# Substitutions in a minibinder against a Streptomyces carrier domain-containing protein

The target was a carrier domain-containing protein from Streptomyces.

Target sequence: MTFVPELEAPPMTVAEMTEVWTSAFGTAHLGAHDDFFDCGGHSLTAARISQQIEVLTGVRLPALAVFDNPTPAGLTQVVNRTLQHTAGRS

Starting binder sequence: SNLSPEEVRERIEELIEIASPELKVGLKILKEFFESAKKKGDEKKMKRVKKELEGFAKMVEKEQKNQ

All structures and outcomes described here were computed predictions, not measurements.

## Contacts around target Ala63, Leu64, Phe67 and Asp68

In the first mutant, Ile29→Leu/Val49→Leu kept predicted binding steady. On binder helix 2, Leu29 retained the contacts of isoleucine with target Ser43 and Ala63 but lost target Ala47. On helix 3, Leu49 lay against target Phe67, which valine had only grazed, and binder Phe33 gained target Ala46. Gains and losses may have offset each other, and the starting design remained the running best.

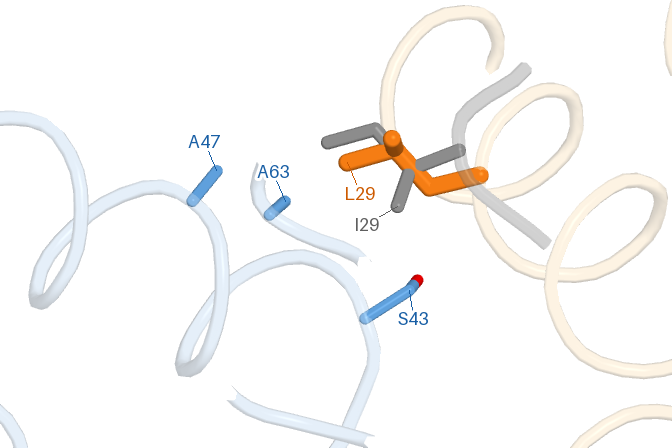
Binder Ile29→Leu beside target Ser43, Ala47 and Ala63, with the old side chain in gray, the new one in orange and target residues in blue. Each close-up shows one of several predicted models, with close polar atoms joined by dashes; some don't hold up in repeat predictions, and the text doesn't count them.

Incorporating Lys40→Arg reduced predicted affinity. Both positively charged side chains only brushed target Asp68. Elsewhere, binder Arg48 gained a hydrogen bond to the backbone of target Gly41, and target Leu44 exchanged binder Val25 for Phe56 as a packing partner. These shifts did not clearly explain the decline.

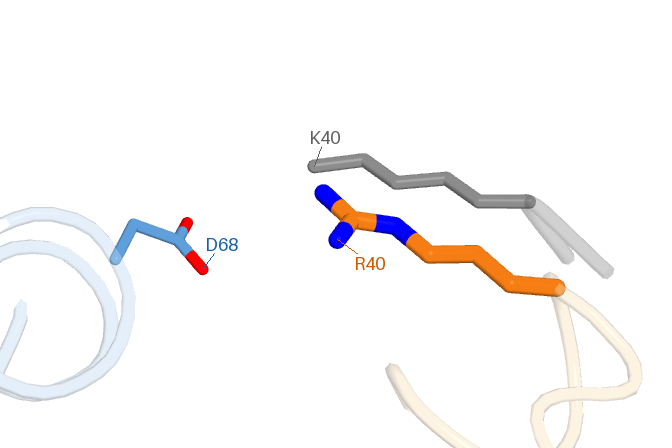
Binder Lys40→Arg and target Asp68.

Taken together, Gly26→Ala/Ser36→Arg appeared to favor binding in the model. Binder Ala26 rested its methyl group on target Leu44, whereas glycine had made a backbone hydrogen bond to target Ser43. Binder Arg36 kept serine's contact with target Leu64 and added a salt bridge to target Asp68. Binder Glu32 and Phe56 gained packing on target Leu64 and Leu44, respectively, while binder Val25 and Glu52 lost theirs on target Leu44 and Ser43. Either substitution could have supplied the benefit, and both were carried forward.

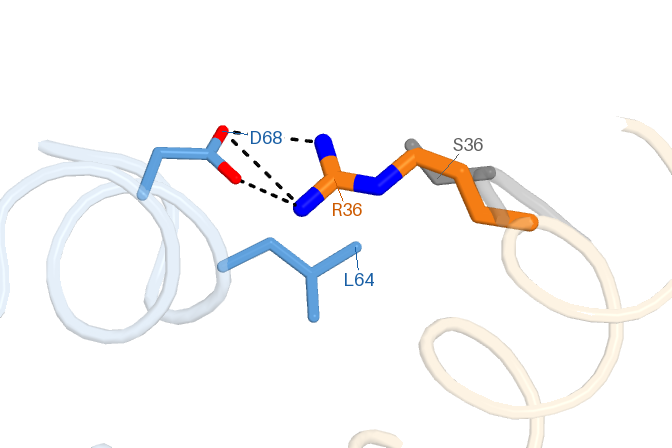
Binder Ser36→Arg beside target Leu64 and Asp68.

Introducing Phe33→Tyr/Arg36→Ile into the running best sharply lowered its predicted affinity. Binder Tyr33 met target Leu64 and Phe67 as phenylalanine had, and binder Ile29 gained target Phe67, but Ile36 lost the salt bridge and most contact with target Leu64. The short, branched isoleucine, a tyrosine hydroxyl near nonpolar groups, or both may have been responsible.

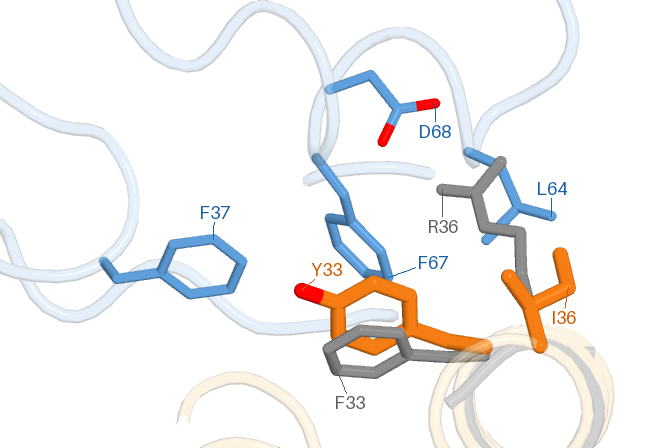
Binder Phe33→Tyr/Arg36→Ile with target Phe37, Leu64, Phe67 and Asp68.

## Binder helix 3 opposite target His42 and Ser43

Here Phe56→Ile greatly lowered predicted binding. The binder's aromatic ring had lain against target Ser43 and Leu44. The mutant could not be placed reliably on the target, so no new contacts were available to explain the loss.

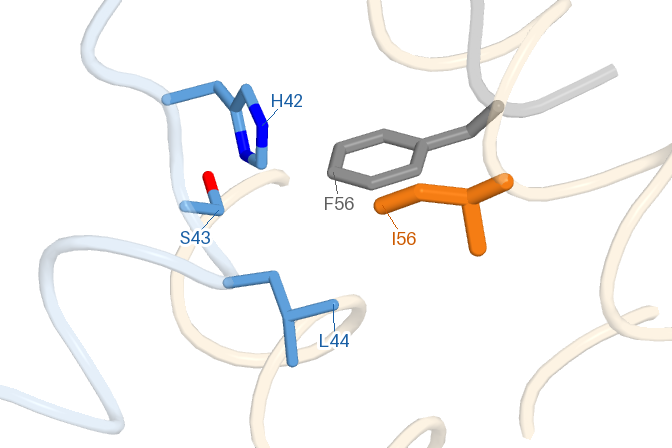
Binder Phe56→Ile with target His42, Ser43 and Leu44.

Incorporating Arg48→Thr/Glu52→Phe greatly reduced computed affinity. Binder Thr48 still touched target Phe37. Binder Phe52 packed against target Phe37 and His42 but could not reproduce glutamate's hydrogen bonds to the backbone and hydroxyl of target Ser43, which instead bonded to the backbone of binder Ala26. A bulky ring may have suited this polar site poorly, although its effect was not separated from that of the threonine.

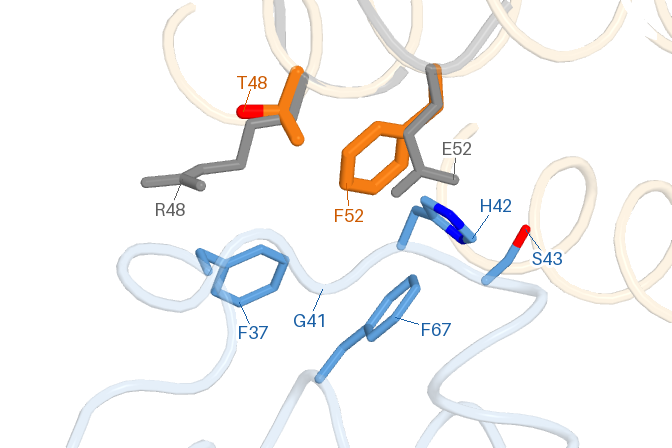
Binder Arg48→Thr/Glu52→Phe with target Phe37, Gly41, His42, Ser43 and Phe67.

Taken on its own, Glu52→Asp appeared to favor binding in the prediction. The shorter side chain kept the negative charge, but in this model it gave up the hydrogen bonds to target Ser43 and most of the packing on target His42. The backbone of binder Ala26 gained a hydrogen bond to target Ser43. The contacts did not readily account for the improvement, and Asp52 joined the running best.

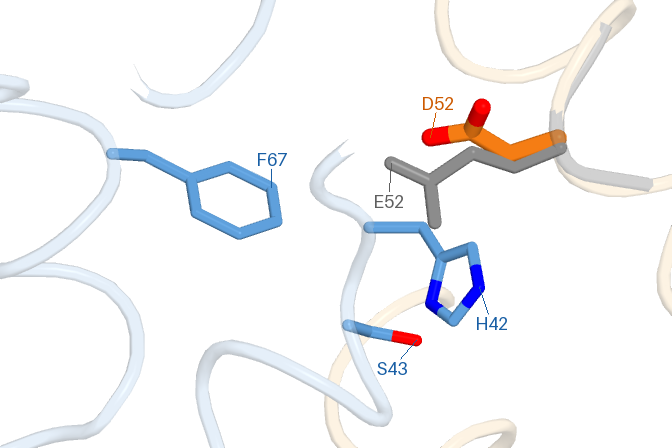
Binder Glu52→Asp with target His42, Ser43 and Phe67.

## Positions facing target Asp68 and Ser43

Introducing Arg36→Asp into the binder severely lowered its predicted affinity. The salt bridge to target Asp68 disappeared, and aspartate found no stable partner, plausibly because it was short and faced a like charge. Binder Asp52 gained packing on target His42, while binder Ala26 lost its hydrogen bond to target Ser43.

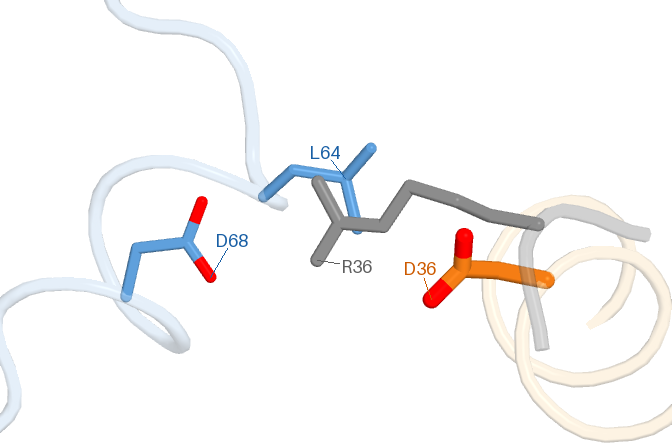
Binder Arg36→Asp beside target Leu64 and Asp68.

In the next mutant, Phe56→Thr greatly raised predicted binding. Phenylalanine had covered target His42, Ser43 and Leu44, whereas threonine only skimmed Ser43. Binder helix 2 made new contacts, placing Glu22 against target Arg48, Val25 against target Ala47 and Ala26 against target Ser43. Binder Ile29 left target Ser43, and the hydrogen bonds from binder Ala26 to target Ser43 and binder Arg48 to target Gly41 were lost.

Removing the ring may have let helix 2 settle differently. Size alone could not explain this, given the result with isoleucine, so threonine's polarity or the presence of binder Asp52 may also have mattered. Thr56 was carried forward.

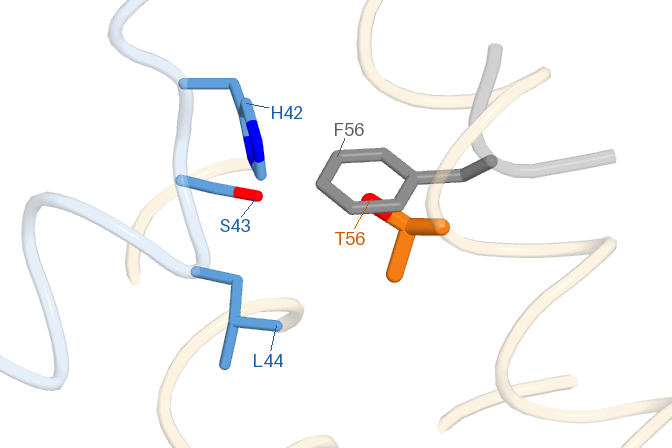
Binder Phe56→Thr with target His42, Ser43 and Leu44.

Incorporating Arg36→Gln did not appreciably alter predicted affinity. Glutamine lost the salt bridge to target Asp68 but stayed against target Leu64, suggesting that a flexible polar side chain of sufficient reach could serve without a charge. The running best kept Arg36.

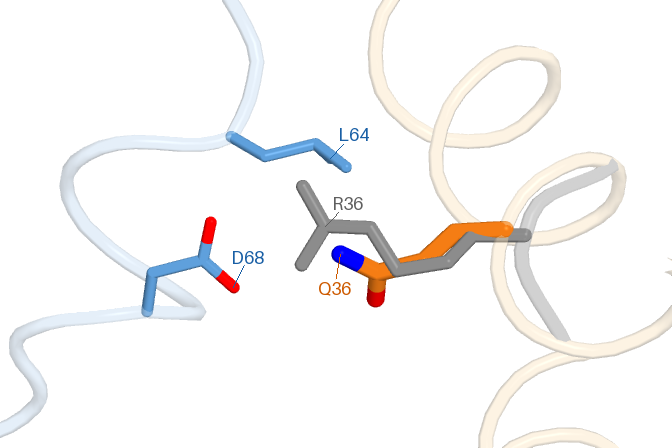
Binder Arg36→Gln beside target Leu64 and Asp68.

By itself, Arg36→Trp appeared to strongly disfavor binding in the model. Like glutamine, tryptophan touched target Leu64 without a salt bridge, so the missing charge was unlikely to be the whole cause. Binder Glu22 and Glu32 also lost their packing on target Arg48 and Leu64, respectively, suggesting that the rigid indole disturbed the seating of helix 2.

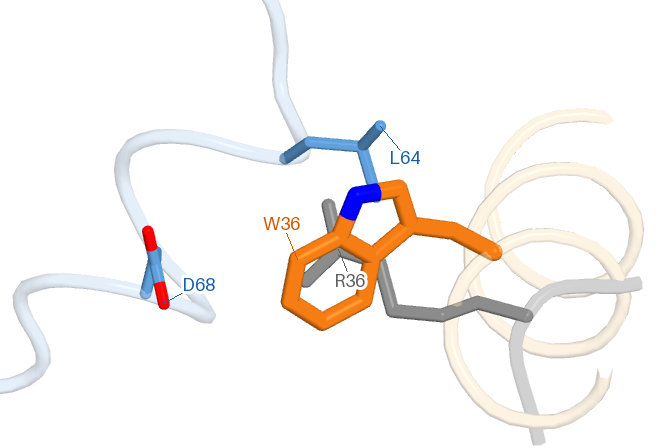
Binder Arg36→Trp beside target Leu64 and Asp68.

## The face of binder helix 2

Introducing Glu22→Lys/Leu23→Gln into the binder lowered its computed affinity. Binder Glu22 had packed against target Leu44 and formed a salt bridge with target Arg48, whereas lysine only grazed target Ala47 and Gln51. Binder Gln23 gave up most of leucine's contact with target Leu44. Charge reversal, reduced nonpolar packing or both probably outweighed a new hydrogen bond between binder Thr56 and target Ser43.

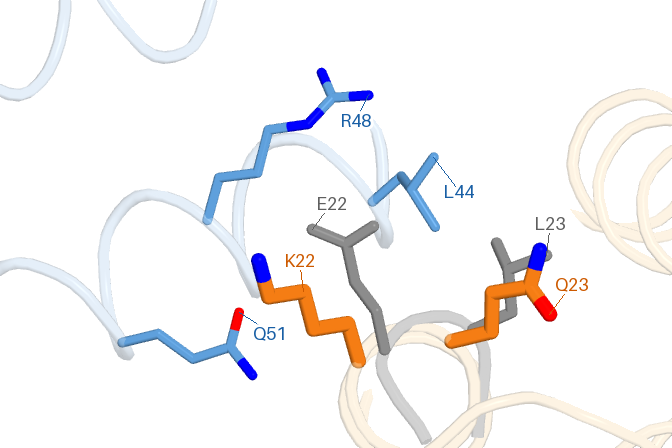
Binder Glu22→Lys/Leu23→Gln with target Leu44, Arg48 and Gln51.

Here Glu32→Lys lowered predicted binding. Lysine lay against target Ala63 and Leu64 just as glutamate had, but neighboring binder Phe33 lost contact with target Leu64. The cost may have been indirect or electrostatic, and the contacts did not settle which.

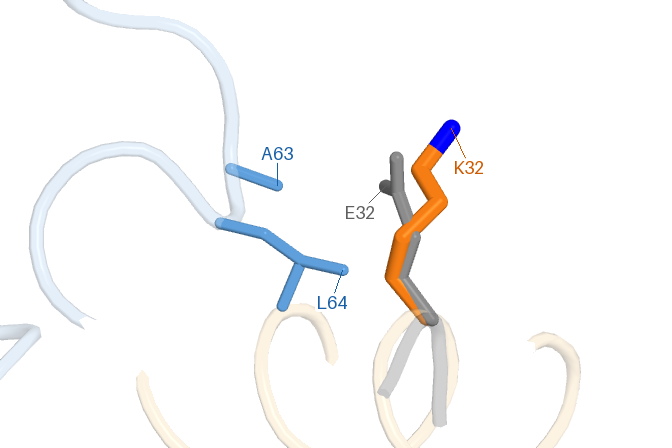
Binder Glu32→Lys beside target Ala63 and Leu64.

Incorporating Phe33→Leu reduced modelled affinity. Leucine still reached target Leu64 and Phe67, while binder Leu30 gained target Ser43 and binder Arg48 lost target Phe37. The smaller aliphatic group probably filled this hydrophobic patch less completely than the phenyl ring.

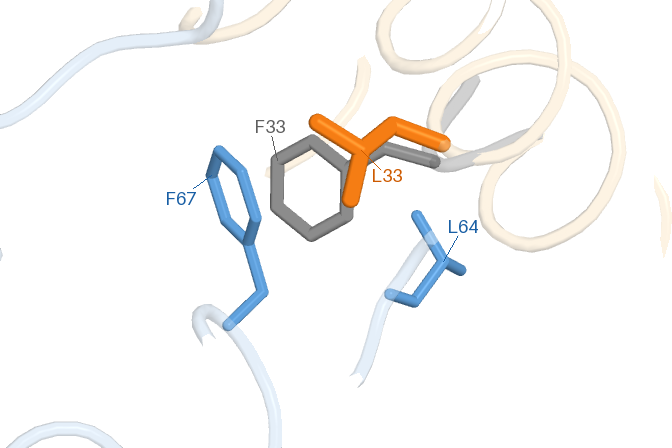
Binder Phe33→Leu beside target Leu64 and Phe67.

Taken on its own, Val25→Ile appeared neutral for predicted binding. Isoleucine preserved the contact with target Ala47 and extended to target Gln51. The site seemed to accommodate the extra carbon without benefiting from it, and binder Val25 was retained.

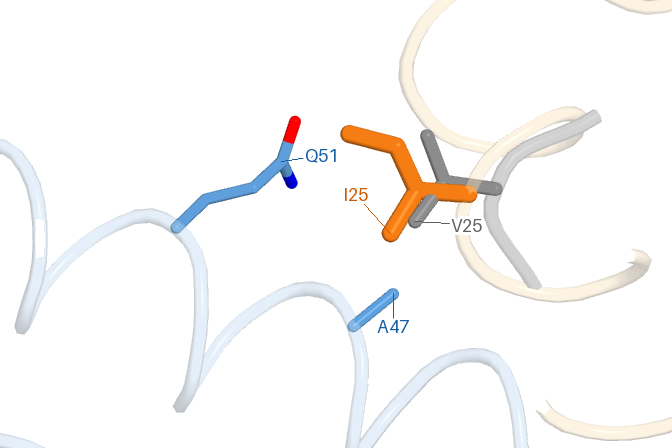
Binder Val25→Ile beside target Ala47 and Gln51.

Introducing Ile29→Val into the binder sharply lowered its predicted affinity. Isoleucine had spanned target Ala46, Ala47, Ala63 and Phe67. Valine kept the latter pair and touched target Ser43 but lost Ala46 and Ala47. Binder Glu22 and Val25 also lost their packing on target Arg48 and Ala47, respectively, so removing a single carbon at this central position may have loosened the adjoining helical turns.

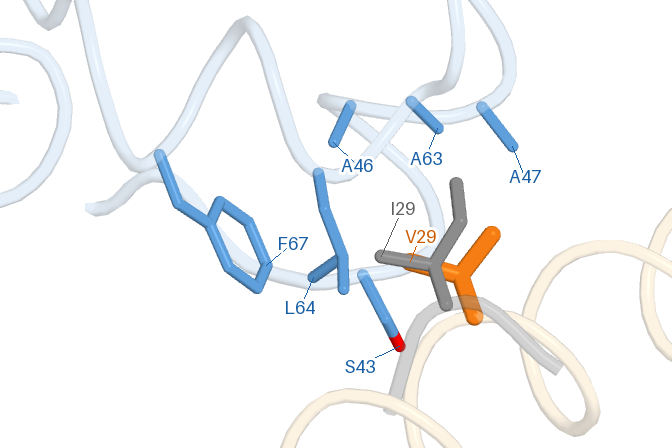
Binder Ile29→Val with target Ser43, Ala46, Ala47, Ala63, Leu64 and Phe67.

## The aromatic patch around target Phe37

Here binder Arg48→Trp kept predicted binding steady. Arginine had rested on target Phe37, and tryptophan additionally reached target His42 and Phe67. The broader aromatic contact brought no clear advantage, and the substitution was not carried forward.

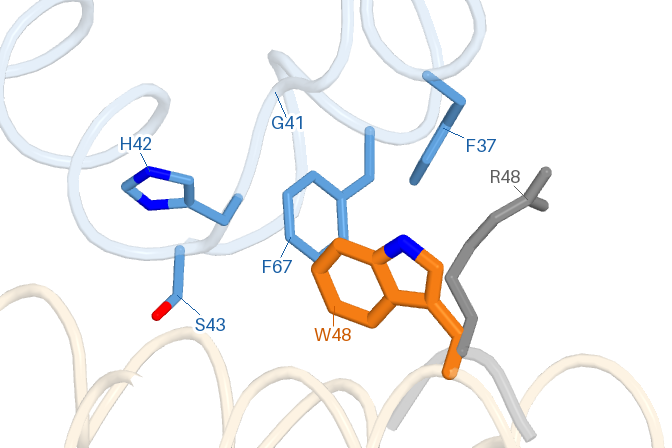
Binder Arg48→Trp with target Phe37, Gly41, His42, Ser43 and Phe67.

## The interface as a whole

The best design overall carried Gly26→Ala/Ser36→Arg/Glu52→Asp/Phe56→Thr. It was predicted to bind far better than the starting design, with a confidently modelled interface.

Final binder sequence: SNLSPEEVRERIEELIEIASPELKVALKILKEFFERAKKKGDEKKMKRVKKDLEGTAKMVEKEQKNQ

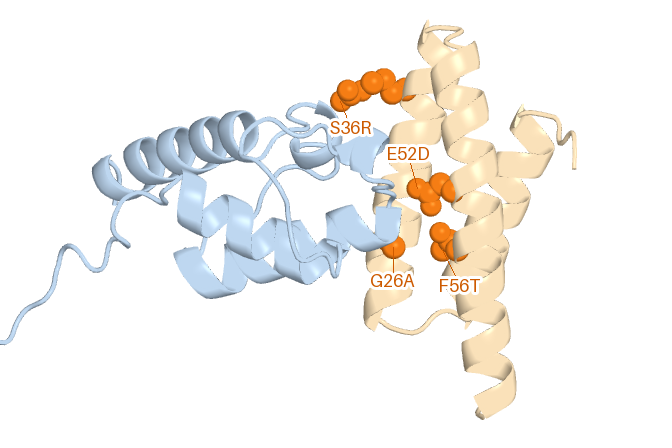
The final complex, with the target in pale blue, the binder in pale orange and side chains that differ from the start as orange spheres.

The predictions favored a hydrophobic face on binder helix 2, with Ile29 reaching from target Ala46 and Ala47 to Ala63 and Phe67, and Phe33 covering target Leu64 and Phe67. Binder Leu23 and Ala26, with Met59 from helix 3, flanked target Leu44, and either valine or isoleucine at position 25 suited target Ala47.

Around this core, the models favored binder Glu22 opposite target Arg48, binder Glu32 beside target Ala63 and Leu64, and a flexible arginine or glutamine at binder position 36. Near target Ser43, they preferred the short polar side chains of binder Asp52 and Thr56. In the final model, Asp52 hydrogen-bonded to that serine's backbone and hydroxyl, although it had not when first introduced.

In the binder, the predictions disfavored smaller side chains at 29 or 33, lysine at 32, aspartate or tryptophan at 36, and isoleucine at 56. Glu22→Lys/Leu23→Gln, Phe33→Tyr/Arg36→Ile and Arg48→Thr/Glu52→Phe were also disfavored, though assessed only as pairs.